# Substitutions in a minibinder directed at a DUF2007 protein

The target was a bacterial DUF2007 domain-containing protein, and the binder was a helical miniprotein of 78 residues.

Target sequence: MSVVAVYRPMDEVEARAILAYLKGEGIRAELRVFHNPWEISWLEGRSWGEILVLEEDSERARTVIEDFLSLTSQDEESQKEPPDVS

Starting binder sequence: PSAEEMAREIVEIAREALSADLLTIRQVRVLIRLLERQLARAASSRRRREYSRRDIRVLREAIRELVDIRRALEAANQ

Predicted complex (target, then binder):
Amino acid sequence: MSVVAVYRPMDEVEARAILAYLKGEGIRAELRVFHNPWEISWLEGRSWGEILVLEEDSERARTVIEDFLSLTSQDEESQKEPPDVS
Amino acid sequence: PSAEEMAREIVEIAREALSADLLTIRQVRVLIRLLERQLARAASSRRRREYSRRDIRVLREAIRELVDIRRALEAANQ
Repeated sequence: MSVVAVYRPMDEVEARAILAYLKGEGIRAELRVFHNPWEISWLEGRSWGEILVLEEDSERARTVIEDFLSLTSQDEESQKEPPDVS
Repeated sequence: PSAEEMAREIVEIAREALSADLLTIRQVRVLIRLLERQLARAASSRRRREYSRRDIRVLREAIRELVDIRRALEAANQ
């Protein structure tokens, strides 16, 4: 069974929150952390770590992650509810 | 894993990040929205049976705690 990276979180809080959400939906997920001894600034490409799931769960995981990310895209400009069907 | 367990994990994440001085207002806002999304699901007829009374109580308590944390961060940012 192979694993795939489905998301690269900006920081530990986001990573652990997404992990908790995925587990709550019944998806096995792991967090792989990339430690940069210099600091995170070199990794502005948001390569702090990766969320790994089984390849067979990747579609479900992406759906759950997109749902989570819709919560982060609610900045000042988009205060109205997102166009979701759930 | 239950919504209760998820809510407790989310609060623990926030508490740990706060104590390490790594929690931002944006992060707390996202965590609150996540839990609010869960509470809204519990109110809908589609997924109502997936949530116990305890799940709902713990979700509400978790949201309250995160709101208190957000307010503390906002005050410190003044």

The site was mostly helical, with a nonpolar patch (target Val13, Ala17, Ala20, Tyr21, Phe68 and Leu71) bordered by charged residues such as Asp11, Arg16 and Asp67. The binder faced it with its first two helices.

All structures, and all verdicts on whether binding rose, fell or held, came from computation rather than measurement. Each variant was built from and compared with the best design so far, termed the reference, which was initially the starting binder. Substitutions always refer to the binder.

## Met6→Val and Glu9→Pro

In the first helix, Met6 lay against target Ala20 and Tyr21, and Glu9 against Ala20. Replacing both was predicted to be very harmful, and no reliable complex emerged. Proline lacks the amide hydrogen needed within a helix, and valine is shorter than methionine, so either could have been responsible.

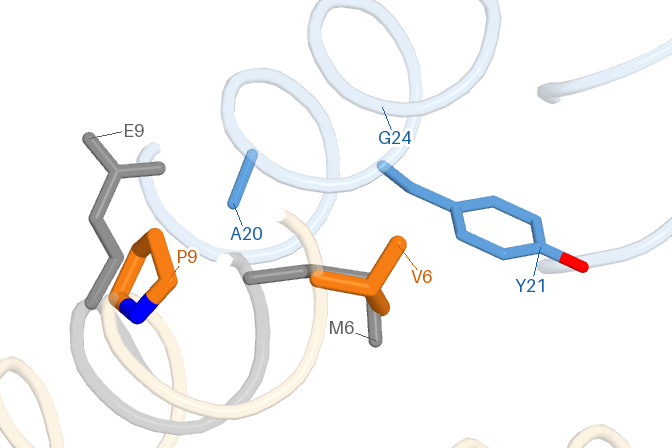
Met6→Val and Glu9→Pro near target Ala20, Tyr21 and Gly24, with old side chains gray, new ones orange and target residues blue. In every panel, a dashed line is a polar contact in that particular model; only those that persist from model to model count as bonds in the text.

## Arg26→Val, Gln27→Arg and Leu34→Gln

In the second helix, Arg26 grazed target Asp75, Gln27 hydrogen-bonded to Asp11 while resting on Val13, and Leu34 contacted Tyr21, Phe68 and Leu71. The predicted effect was severely harmful. The binder could not be placed with confidence, plausibly in part because a polar amide now faced the nonpolar patch.

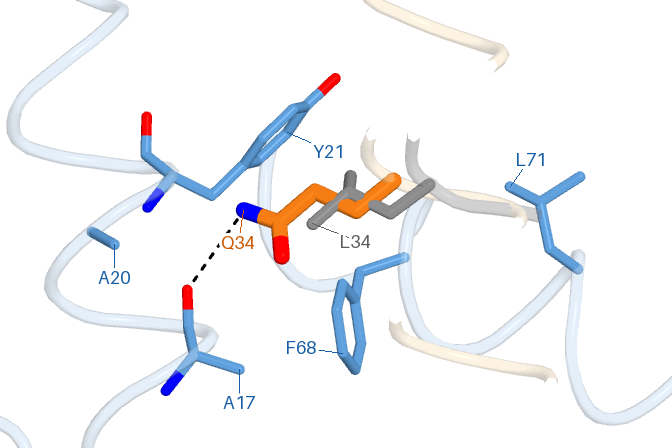
Leu34→Gln beside target Tyr21, Phe68 and Leu71.

## Glu16→Met and Gln27→Gly

Glu16, in the first helix, formed a salt bridge with target Arg16, while Gln27 engaged target Asp11 and Val13. This pair was predicted to do great harm and left the binding mode uncertain. Neither new residue could supply the original polar interaction, and glycine may also have loosened the helix.

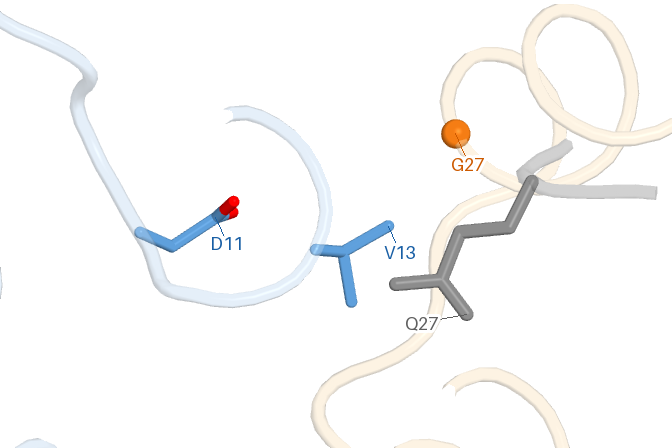
Gln27→Gly beside target Asp11 and Val13.

## Arg26→Thr, Leu34→Lys and Arg37→Asn

Arg26 lay near target Asp75 and Leu34 on the nonpolar patch, while Arg37, a helical turn further on, paired with target Asp67 and leaned on Leu71. The combination was computed to be highly harmful, with no dependable placement. It probably put a charge among hydrophobic groups while removing one that complemented the target.

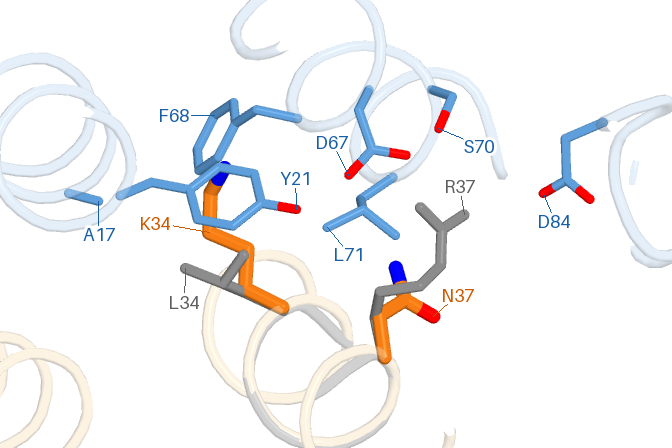
Leu34→Lys and Arg37→Asn, overlaid on the reference pose, near target Tyr21, Asp67, Phe68 and Leu71.

## Leu23→Phe and Leu34→Tyr

Leu23, in the loop between the first two helices, brushed target Val13, and Leu34 met target Tyr21, Phe68 and Leu71. Making both aromatic was predicted to be strongly harmful. No convincing complex was obtained; a buried tyrosine hydroxyl or a crowded loop could each account for this.

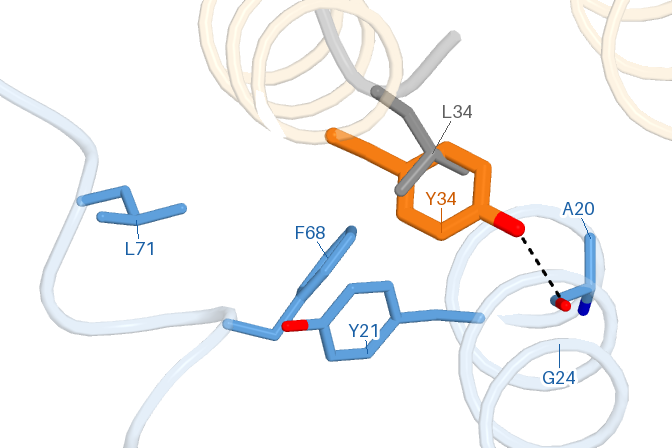
Leu34→Tyr among target Tyr21, Phe68 and Leu71.

## Glu16→Asp, Leu22→Arg and Arg37→Lys

Glu16 and Arg37 formed salt bridges with target Arg16 and Asp67, respectively, whereas loop residue Leu22 had no consistent partner. Together the substitutions were predicted to be helpful, and this variant became the reference. Asp16 and Lys37 preserved their salt bridges, and Arg22 added one to target Glu12. That new pairing was a plausible source of the gain, although it was not tested alone.

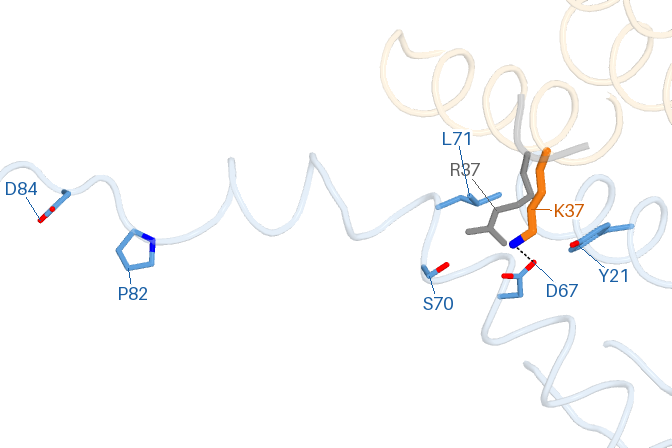
Arg37→Lys near target Asp67, Ser70 and Leu71.

## Ile13→Asn, Ala17→Ser and Gln38→Glu

In the first helix, Ile13 rested on target Val13 and Arg16, and Ala17 skimmed Val13; in the second, Gln38 lightly touched target Tyr21 and Glu25. The set was predicted to be harmless, with no clear gain, and the reference was retained. However, the binder adopted a different pose, in which none of the new residues made steady contact. The result therefore did not show that the original interface tolerated them.

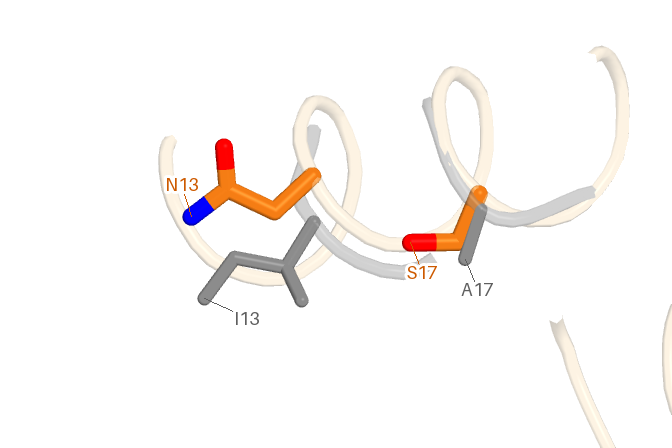
Ile13→Asn and Ala17→Ser, with the reference binder overlaid on the new pose and no target residue close enough to draw.

## Pro1→Gln, Ile13→Gln and Val30→Lys

Pro1, at the N-terminus, contacted target Lys23, and Ile13 covered target Val13 and Arg16. Val30, in the second helix, nestled against target Phe68, Leu71 and Thr72. The prediction was one of severe harm, without a trustworthy pose. Polar groups at two hydrophobic contact points were a likely cause.

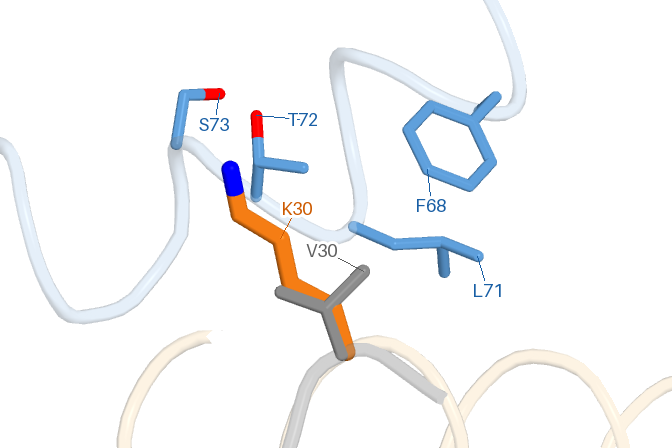
Val30→Lys, overlaid on the reference pose, near target Phe68, Leu71 and Thr72.

## Ile13→Met, Arg26→Leu and Gln27→Leu

Ile13 sat on target Val13 and Arg16. In this reference, Arg26 hydrogen-bonded to the backbone of target Thr72 and touched Glu76, and Gln27 bonded to target Asp11. The variant was predicted to be very harmful to binding, and its position on the target was unresolved. Leucine side chains cannot hydrogen-bond, which may have left the polar rim unsatisfied.

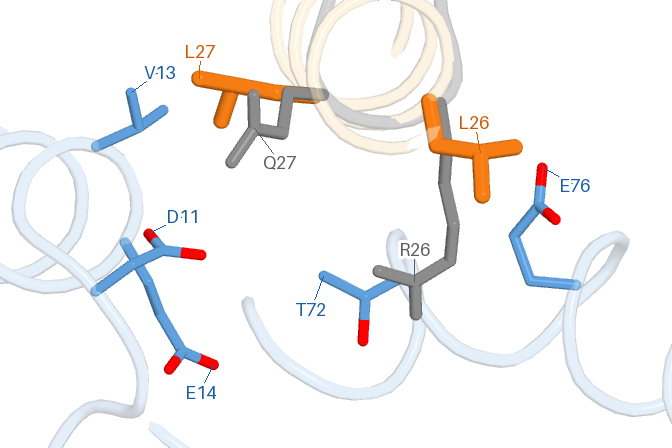
Arg26→Leu and Gln27→Leu, overlaid on the reference pose, near target Asp11, Val13, Thr72 and Glu76.

## Leu34→Phe and Lys37→Arg

Leu34 contacted target Tyr21, Phe68 and Leu71, and Lys37 paired with target Asp67. These substitutions, the second a return to the starting residue, were predicted to be helpful and were carried forward. Phe34 met the same partners, perhaps filling the space more fully. Arg37 kept the salt bridge, hydrogen-bonded to the Asp67 backbone and to Ser70, and lay against Leu71, consistent with the greater bonding capacity of a guanidinium group. Either could have contributed.

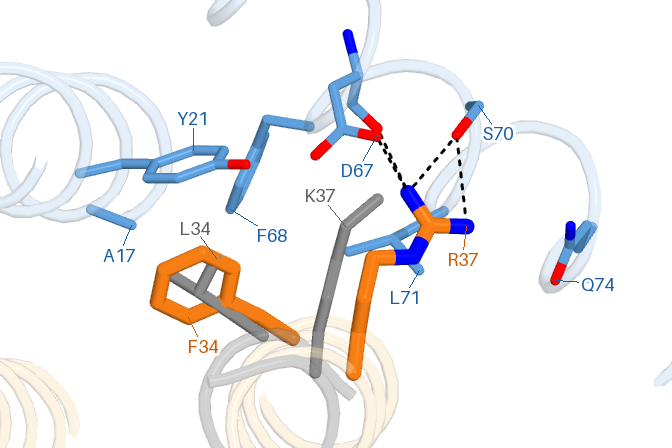
Leu34→Phe and Lys37→Arg with target Tyr21, Asp67, Phe68, Ser70 and Leu71.

## Ala3→Leu and Met6→Val

Early in the first helix, Ala3 had no regular partner and Met6 touched target Ala20. The pair was computed to be markedly harmful. Leu3 stayed out of contact and Val6 still reached Ala20, but binder Ile13, Arg33 and Phe34 lost their contacts with target Ala17, Gln74 and Leu71, respectively. This suggested a subtle shift across the interface, possibly because valine suits helices poorly.

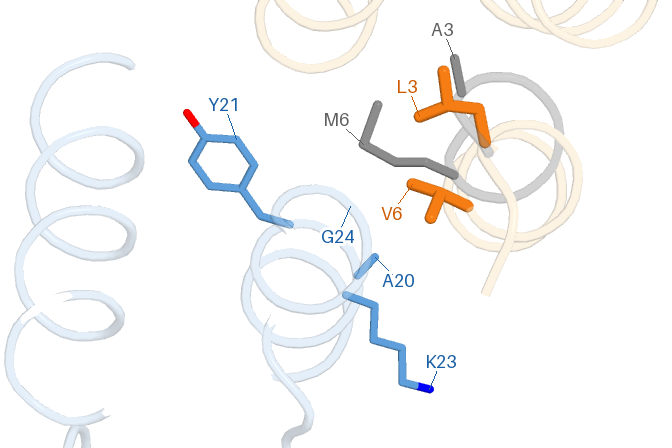
Ala3→Leu and Met6→Val near target Ala20, Tyr21 and Lys23.

## Leu23→Pro and Arg37→Ile

Leu23 made only glancing contact with target Val13, whereas Arg37 engaged target Asp67, Ser70 and Leu71. Substantial harm was predicted, and no credible arrangement was found. Isoleucine could make none of the arginine's polar bonds, and proline may have distorted the loop.

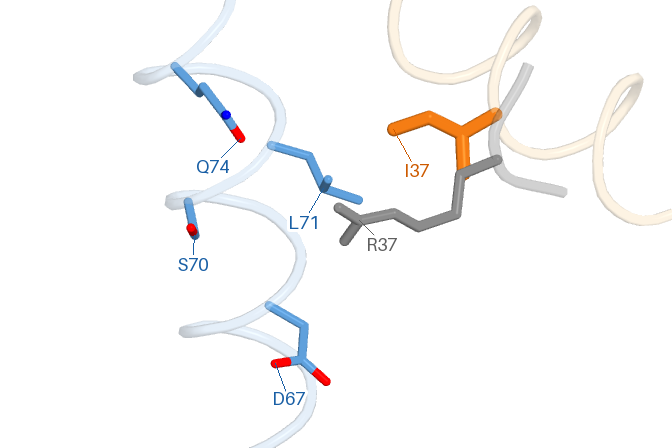
Arg37→Ile near target Asp67, Ser70 and Leu71.

## Glu9→Phe and Ile13→Val

Glu9 lay on target Ala20, and Ile13 now spanned target Val13, Arg16 and Ala17. This variant was predicted to be highly harmful and gave no well-defined complex. A bulky ring beside a shortened side chain may have spoiled the fit between the facing helices.

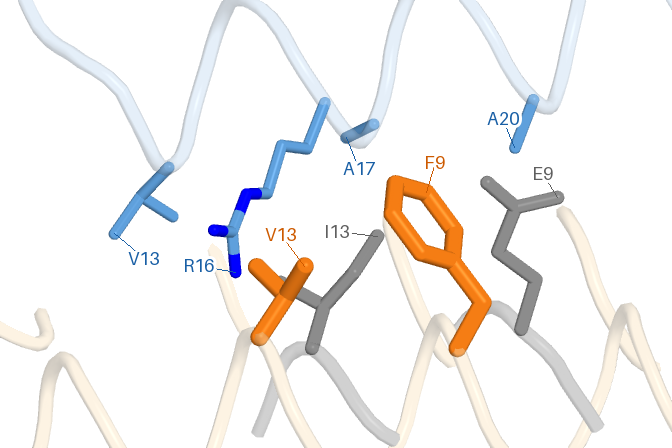
Glu9→Phe and Ile13→Val opposite target Val13, Arg16, Ala17 and Ala20.

## Pro1→Thr, Leu23→His and Arg26→Lys

All three original residues were peripheral: Pro1 grazed target Lys23 and Gly24, Leu23 target Val13, and Arg26 target Thr72, Asp75 and Gln79. The predicted result was very harmful, with no reliable pose. Such light contacts did not explain so large an effect.

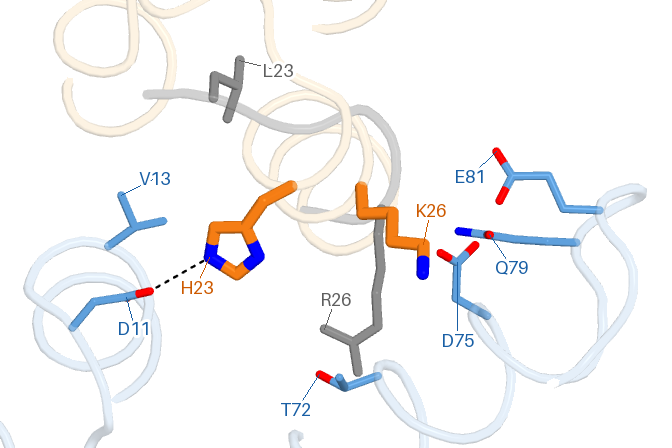
Leu23→His and Arg26→Lys near target Val13, Thr72, Asp75 and Gln79.

## Phe34→Leu and Arg41→Lys

Phe34 occupied the nonpolar patch, and Arg41, further along the second helix, hydrogen-bonded to target Tyr21 and paired with Asp67. The changes were predicted to be harmful, though less drastically than in the preceding variant. Leu34 kept the same neighbors, but Lys41 paired with target Glu25 instead. Binder Arg37 lost its hydrogen bonds to the Asp67 backbone and Ser70, and binder Ile13 left target Ala17. The phenyl ring, Arg41 or both may therefore have steadied neighboring contacts.

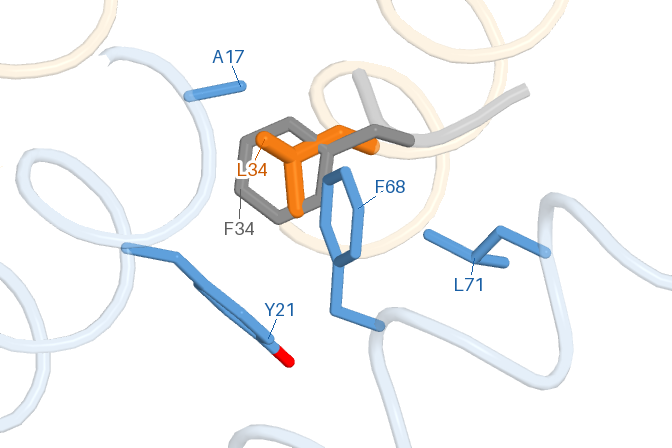
Phe34→Leu with target Ala17, Tyr21, Phe68 and Leu71.

## Glu12→Gln and Leu31→Phe

Glu12, in the first helix, just reached target Arg16, and Leu31, in the second, rested on target Val13. Computation indicated a strongly harmful effect. Gln12 remained marginal, while Phe31 extended to target Ala17, which binder Ile13 no longer touched. Binder Arg26 gained a salt bridge to target Glu76, but Arg37 lost its bond to target Ser70. The larger ring may have crowded a snug region.

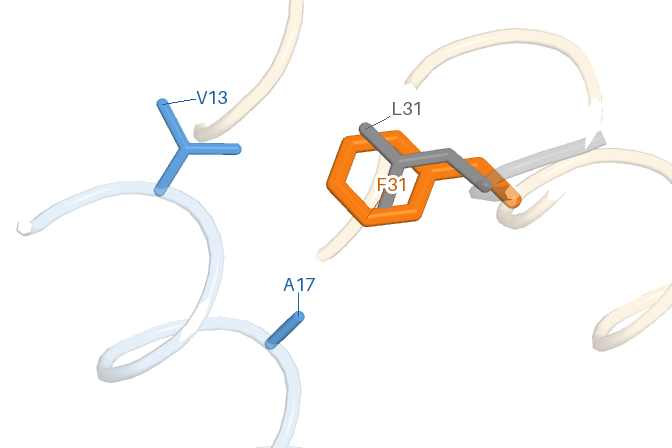
Leu31→Phe against target Val13 and Ala17.

## Pro1→Ala, Glu12→Asn and Leu18→Phe

Pro1 skimmed target Lys23 and Gly24, Glu12 skimmed target Arg16, and Leu18, in the first helix, had no steady target contact. The trio was predicted to be helpful and defined a new reference. Ala1 and Asn12 kept the same faint contacts, and Phe18 made no lasting ones, so the interface offered no explanation.

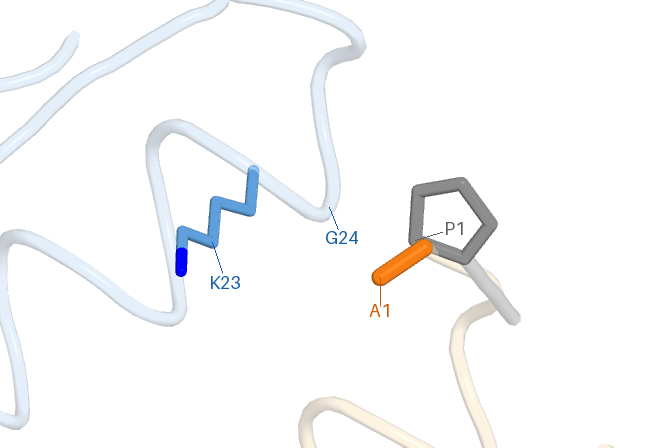
Pro1→Ala beside target Lys23 and Gly24.

## Ile13→Ser, Arg37→Ala and Arg41→Lys

Ile13 covered target Val13, Arg16 and Ala17. Both arginines paired with target Asp67, with Arg37 also bonding to Ser70 and Arg41 to Tyr21. Shortening all three was predicted to be severely harmful. Ser13 retained only Arg16, Ala37 only Leu71, and Lys41 scarcely reached Tyr21. Binder Phe34 gained contact with target Thr72, but Val30 lost target Phe68. The loss probably reflected both thinner packing and the missing bonds around Asp67.

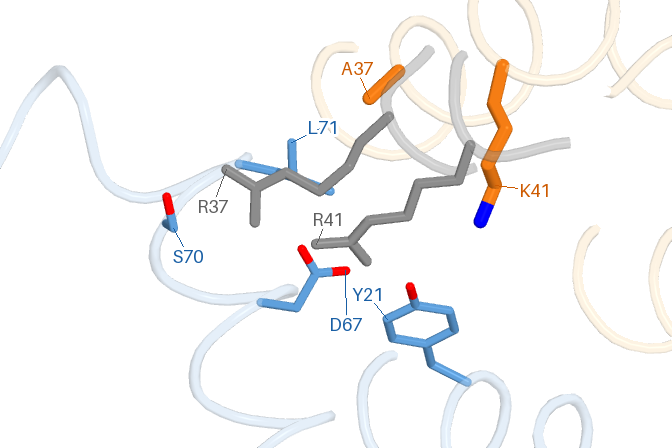
Arg37→Ala and Arg41→Lys near target Tyr21, Asp67, Ser70 and Leu71.

## Ile10→Leu, Phe34→Tyr and Arg37→His

Ile10, in the first helix, contacted target Ala17; Phe34 met target Tyr21, Phe68 and Leu71; and Arg37 engaged target Asp67, Ser70 and Leu71. Great harm was predicted, and the complex could not be modelled with confidence. As in the earlier Tyr34 variant, the hydroxyl may have suited the patch poorly, and the shorter, largely neutral histidine was unlikely to replace arginine.

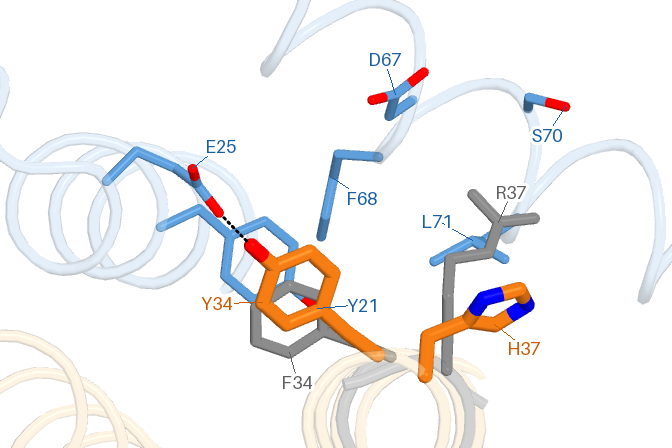
Phe34→Tyr and Arg37→His near target Tyr21, Asp67, Phe68 and Leu71.

## The resulting design and what the target favors

The best design was the reference established by Pro1→Ala, Glu12→Asn and Leu18→Phe, which also carried Glu16→Asp, Leu22→Arg and Leu34→Phe. It was predicted to be far better than the starting binder, with a confidently modelled interface.

Final binder sequence: ASAEEMAREIVNIARDAFSADRLTIRQVRVLIRFLERQLARAASSRRRREYSRRDIRVLREAIRELVDIRRALEAANQ

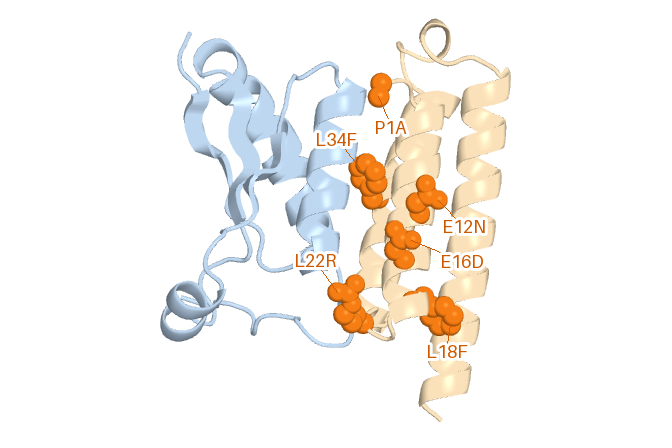
The final complex, with the target pale blue, the binder pale orange and side chains differing from the start shown as orange spheres.

Because substitutions were always combined, preferences at single positions remained inferences. The predictions favored a closely fitted hydrophobic center: binder Met6, Ile10 and Ile13 along the target helix bearing Val13, Ala17 and Ala20, binder Val30 on target Phe68, and binder Phe34 against target Tyr21, Phe68 and Leu71.

Around it, they favored complementary polar groups. Binder Arg37 and Arg41 converged on target Asp67, binder Asp16 paired with target Arg16, and binder Arg22 with target Glu12. Binder Gln27 bonded to target Asp11, while binder Arg26 and Arg29 engaged the target stretch from Thr72 to Gln79.

The predictions argued against variants with polar or charged groups at binder positions 30 and 34 (tyrosine included), valine at 6, added bulk at 31, or no positive charge at 37. They also disfavored those replacing Leu23, Arg26, Gln27 or Arg41, and the only variant to replace Ile13 without a predicted penalty adopted a different pose.